The target is a CarD-like/TRCF RNAP-interacting domain-containing protein from a marine sediment metagenome.

Target sequence: MITHLHKGKKMELTVMERMGILQILSPEGDLIYLRAKRELVGKVGLTADEILEFKVVEVNERMRWDMTVPQEKEIDLSNGEIAMVSDVLKKHVEDKKLHENHLSLYEKLVEN

Starting minibinder: SNIPNAGEMKLPPEVTKAYGFRSKYLTDPKVEEFLAEEIYRDTKGAGLTEETIQEIVRMVMDYIERVRRKRAATGEEPQ

Computed backbone of the complex, before any changes:
Amino acid sequence: MITHLHKGKKMELTVMERMGILQILSPEGDLIYLRAKRELVGKVGLTADEILEFKVVEVNERMRWDMTVPQEKEIDLSNGEIAMVSDVLKKHVEDKKLHENHLSLYEKLVEN
Amino acid sequence: SNIPNAGEMKLPPEVTKAYGFRSKYLTDPKVEEFLAEEIYRDTKGAGLTEETIQEIVRMVMDYIERVRRKRAATGEEPQ
């Protein structure tokens, strides 16, 4: 049962999709949720090398980054991590609140 | 600041601040000075000696310089 949650899939995610995951995950939950979120954030968050590569800056309380370089990175998400994000995306669809910026993420995590 | 063809996203404030801070200390030539202040503040209750704090600063600076050097060697930044 639990072993299938450690299996996962390698997928290519853009900077926008990786940041979209950080944008939609609840900052609150039980300890199990918060520990899982910490691990997921560690996988999808930008590394120091990427901060330099994408020329990341904070401007007017927003993150801004360079889109002239290739945006995709292969990230290994467990089935549990995929479920954590896809559940939020599915709820947004049910409520007719899925933002257009998250459509590609929905297609990658929910439909694929 | 003015990046042609830039992505932009409003993230939770704590995430945006963390990326802003990391961007600053990876690019700021005076990073070693404020890094020491940050380590001191974050470990205030742990009773670290000044020698230990300076060793941590050196390790972090070595890491930052490796990242900077690797980025420059790949030619992804204009010279």

No experiment stands behind the structures or binding outcomes here; all are computed predictions.

Does predicted binding survive the binder mutation R71->M intact?

Result: No, it weakens relative to the parent, the best design so far. R71, in the binder's third helix, forms a salt bridge with target D49 and touches L52 and E53. Methionine keeps only L52, so losing the charge pairing probably matters.

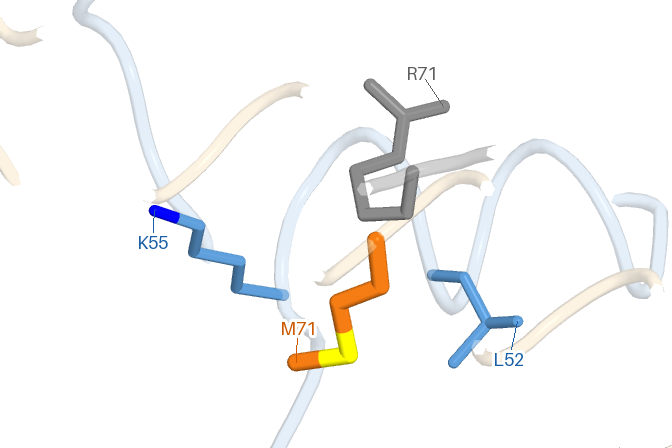
R71->M beside target L52 and K55, with the old side chain gray, the new one orange and target residues blue. Dashes in these pictures mark polar contacts in a single prediction; the text follows the consensus of the predictions, so the two can differ.

Would R22->A be expected to raise or lower binding?

Result: Raise it, most likely. In the first helix, R22 hydrogen-bonds to the backbone of target L46 and rests against I51, which alanine only grazes. Binder T52 and E55 now reach target T47 and A48, so shedding the long side chain may let the helices settle differently. R22->A is carried forward.

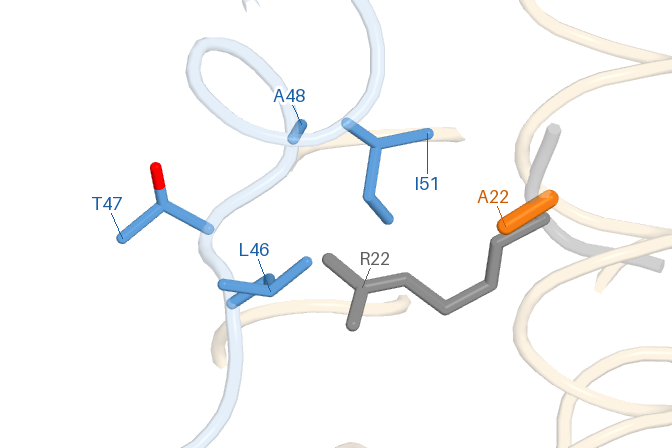
R22->A with target L46, T47, A48 and I51.

Is there any predicted benefit from N5->F?

Result: None; it is a liability. Loop residue N5 makes a backbone hydrogen bond with target M67 and touches M67 and T68. Phenylalanine preserves the M67 interactions but loses T68, and binder E8 loses its salt bridge to target R62.

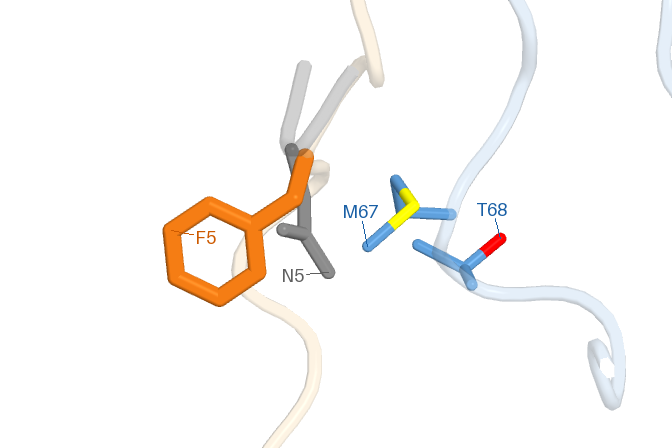
N5->F with target M67 and T68.

What does M59->V do to computed affinity?

Result: It leaves it about unchanged. M59, in the third helix, touches target A48, while the shorter valine makes no lasting contact. That interaction seems dispensable in this parent, which stays.

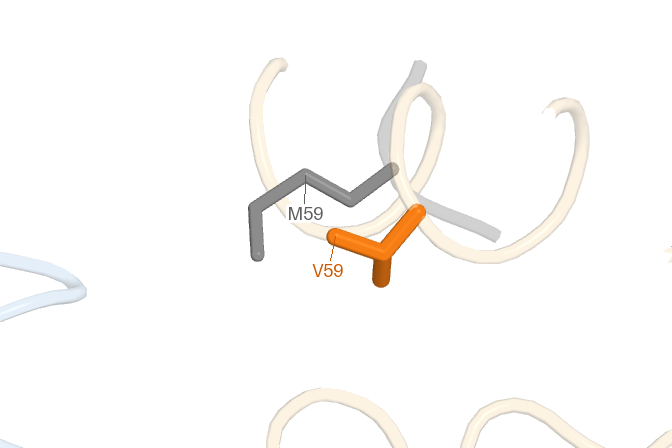
M59->V, with the old binder overlaid on the new pose.

Does the L11->V variant show enhanced predicted affinity?

Result: No, diminished. From its loop, L11 nestles against target M19, Q23 and M63. Valine merely brushes M19, suggesting that this largely hydrophobic patch needs leucine's reach.

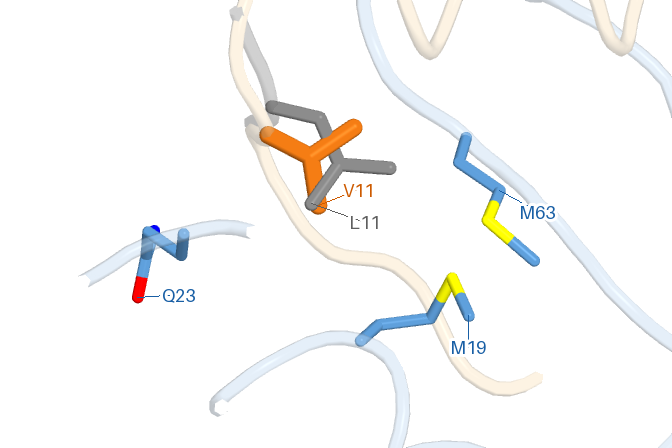
L11->V with target M19, Q23 and M63.

Going by the predictions, is N5->W something I'd regret ordering?

Result: Probably; binding gets worse. Tryptophan retains the backbone hydrogen bond to target M67 but gives up asparagine's packing against M67 and T68. The larger ring apparently finds nowhere useful to sit.

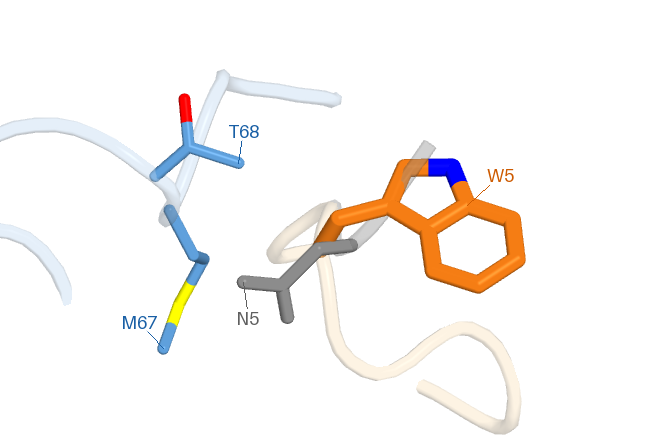
N5->W with target M67 and T68.

Does modelled binding come through I56->N intact?

Result: No, it weakens sharply. I56, in the third helix, touches target A48; asparagine has no persistent target contact, and binder T52 and E55 also lose their hold on target T47 and A48. A polar residue here may disturb the hydrophobic packing that positions the helix.

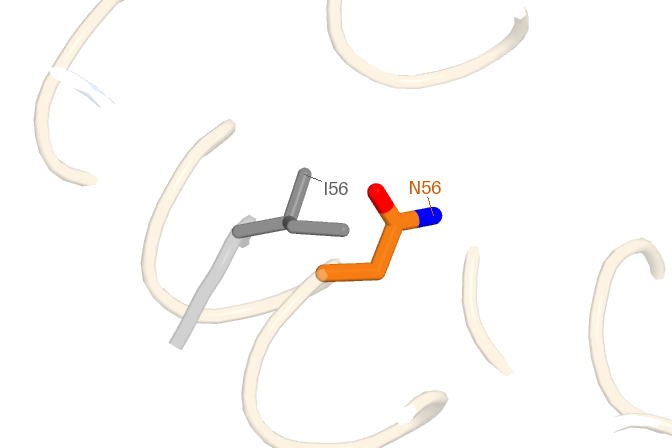
I56->N, with the old binder overlaid on the new pose.

Relative to the parent, should L48->I raise or lower predicted binding?

Result: Lower it, most likely. Binder loop residue L48 lightly brushes target V41, L46 and I51, and isoleucine loses even that. Its branch close to the backbone may suit the loop less well, though such faint contacts explain little.

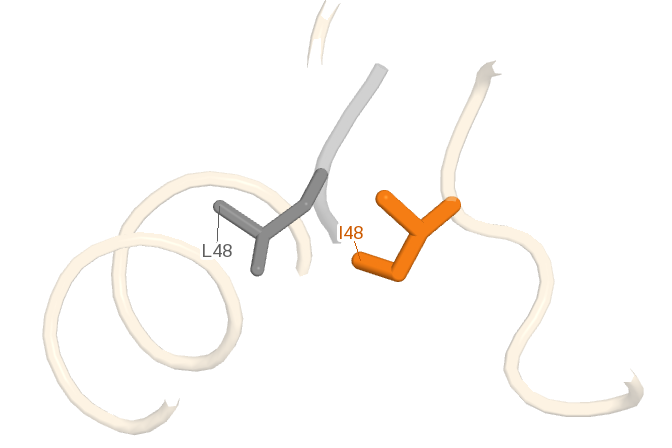
L48->I, with the old binder overlaid on the new pose.

Any computed gain from M9->H?

Result: None; binding suffers. M9, on the binder's strand, lies among target M16, M19, G20, Q23 and W65 and makes a backbone hydrogen bond with M63. Histidine keeps all but G20, while binder E8 loses its salt bridge to target R62. A rigid, polar ring probably suits this greasy pocket less well than flexible methionine.

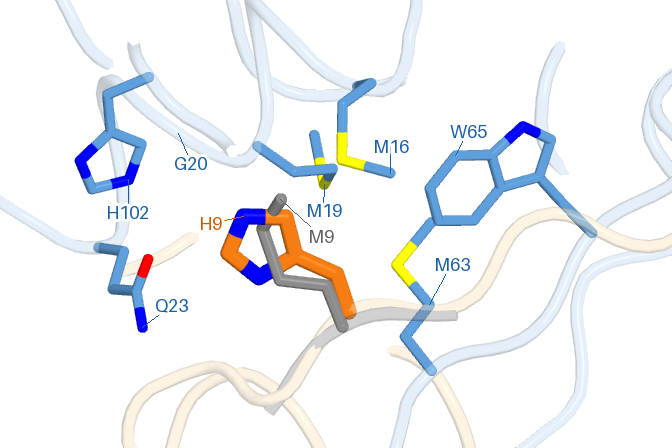
M9->H amid target M16, M19, G20, Q23, M63 and W65.

How does V67->L affect predicted affinity?

Result: It lowers it. Neither side chain at this third-helix position holds a stable target contact in this background. Binder T52 loses target T47, but that also happens with the harmless M59->V, so the contacts leave the drop unexplained.

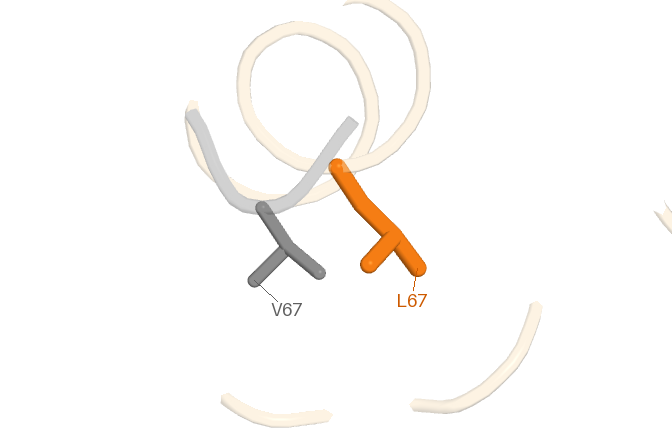
V67->L, with the old binder overlaid on the new pose.

Does the G45->A variant have higher modelled affinity than the parent?

Result: Yes, greatly enhanced. Neither residue at this position in the binder's second helix is in lasting contact with the target. Alanine favors helices more than glycine does, so it may steady the fold. Elsewhere some contacts fade, while binder A6, Y19 and M59 gain target R64, M19 and I51, respectively. G45->A joins R22->A in the parent.

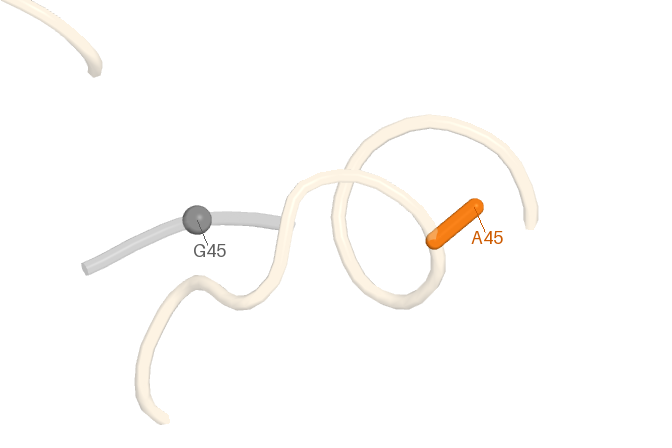
G45->A, with the old binder overlaid on the new pose.

On this parent, would the predictions make me regret ordering N5->F?

Result: Not really; binding is about unchanged. Phenylalanine keeps the backbone bond to target M67 and this time holds T68, giving up packing against M67 instead. Both earlier aromatic variants lost T68, which may explain the difference. The parent keeps asparagine.

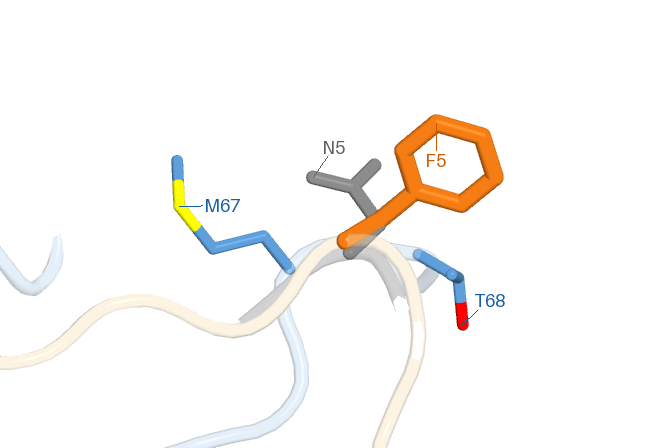
N5->F in the G45->A background, with target M67 and T68.

Does predicted binding survive S23->A?

Result: Yes, essentially intact. Binder S23, in the first helix, hydrogen-bonds to the backbone of target V56; alanine just skims I51 and V56. The bond may be worth little more than the water interactions it replaces. Serine stays.

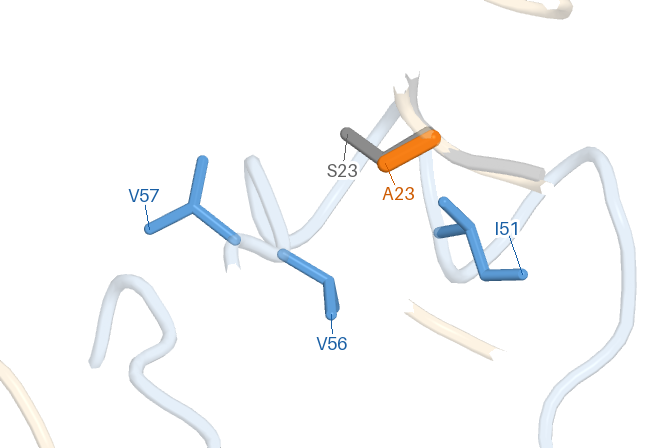
S23->A with target I51, V56 and V57.

Would T16->V be expected to push binding up or down?

Result: Neither; it would likely stay about the same. T16, in the first helix, lies against target E58 and R62. Similarly shaped valine keeps both and adds E61, so the hydroxyl seems unnecessary. The parent is retained.

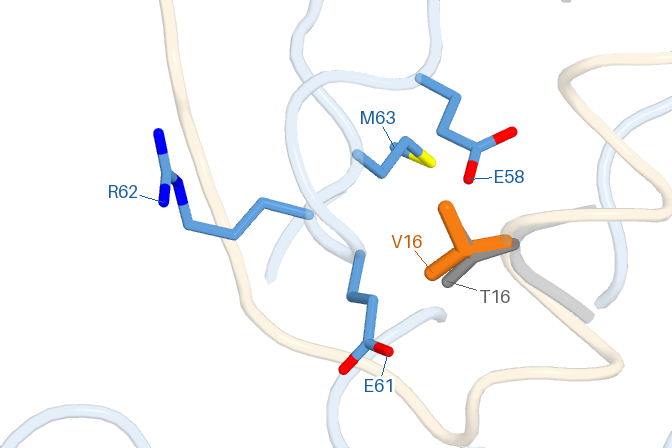
T16->V with target E58, E61, R62 and M63.

Is any binding benefit predicted from Y19->V?

Result: No benefit, no harm. Y19, also in the first helix, touches target M19, L46, I51 and M63 and hydrogen-bonds to the L46 backbone. Valine keeps only M63 and picks up V56. The contacts do not explain why so much loss costs so little. Tyrosine stays.

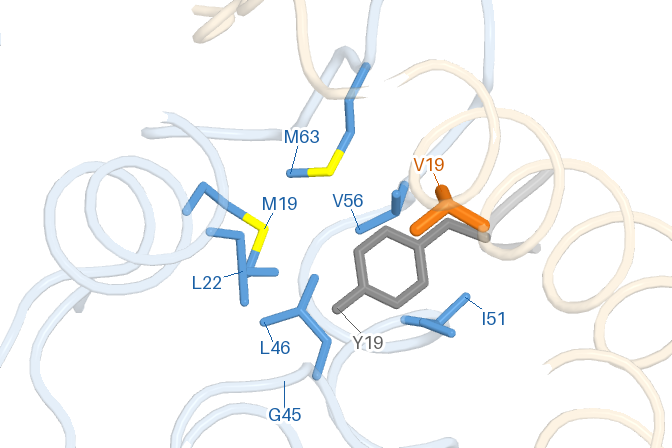
Y19->V with target M19, L46, I51, V56 and M63.

What happens to computed affinity with L26->F?

Result: It falls steeply. At this first-helix position, both side chains meet target A48, I51 and L52, but with phenylalanine, binder M59 loses target A48 and I51. Since M59->V was tolerated earlier, that loss may be a symptom of the ring crowding the interface more broadly.

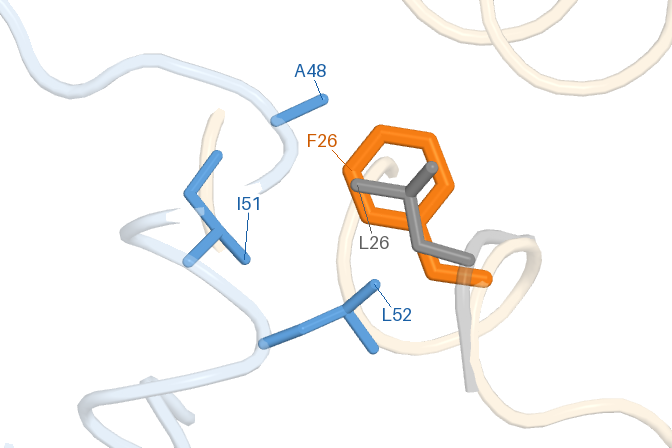
L26->F with target A48, I51 and L52.

Does the A6->L variant show enhanced predicted affinity?

Result: No, comparable. On the binder's strand, alanine and leucine both lean on target R64. The extra bulk reaches no new partner, which probably explains the lack of gain. Alanine stays.

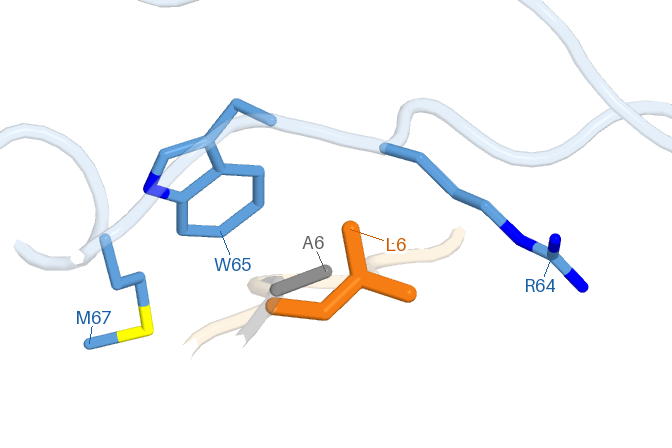
A6->L with target R64, W65 and M67.

Judging by computed binding, would I regret ordering E8->Q?

Result: Not really; it is about unchanged. Strand residue E8 forms salt bridges with target R62 and R64. Neutral glutamine still lies against both, suggesting that the charge is optional, and that its lost pairing in earlier variants need not explain their decline. The parent stands.

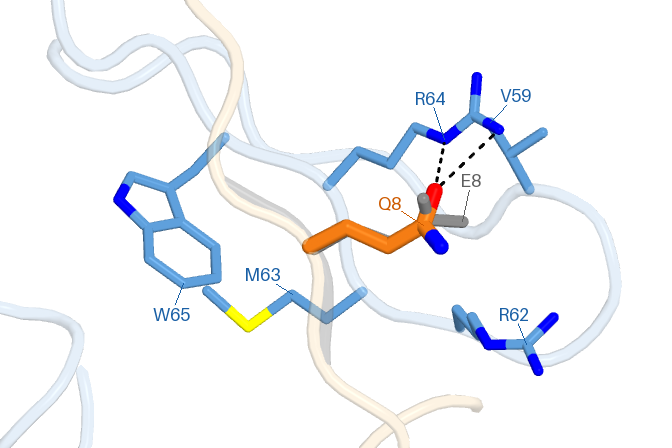
E8->Q with target R62, R64 and nearby strand residues.

The best design is R22->A/G45->A, predicted to bind far better than the start, with a confidently modelled interface.

Final sequence: SNIPNAGEMKLPPEVTKAYGFASKYLTDPKVEEFLAEEIYRDTKAAGLTEETIQEIVRMVMDYIERVRRKRAATGEEPQ

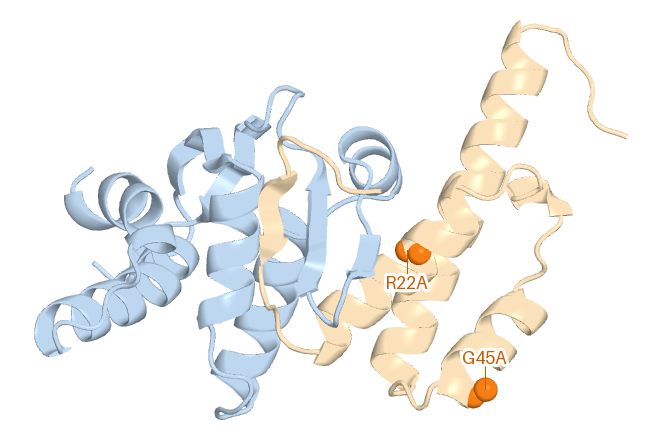
The final complex, with the target pale blue, the binder pale orange and the side chains of A22 and A45 as orange spheres.

For this target, the predictions favor a binder that pairs N5, G7 and M9 backbone to backbone with target M67, W65 and M63. They favor flexible methionine at binder position 9 for the pocket around target M16, M19 and W65, and leucine at 11 to reach target M19 and M63. Against the target helix bearing A48, I51 and L52, they favor leucine at binder 26, supported by isoleucine at 56, leucine at 48 and valine at 67. Arginine is preferred at 71, where it initially pairs with target D49, although binder R66 makes that bridge in the final model. Alanine is favored at 22 and, probably for the fold's sake, at 45.

Binder positions 6, 8, 16, 19, 23 and 59 each tolerate the one substitution tried, without predicted gain. The models argue against a bulky ring at 26 or a polar residue at 56 above all, and also against histidine at 9, a shorter side chain at 11 and aromatics at 5, which are neutral at best.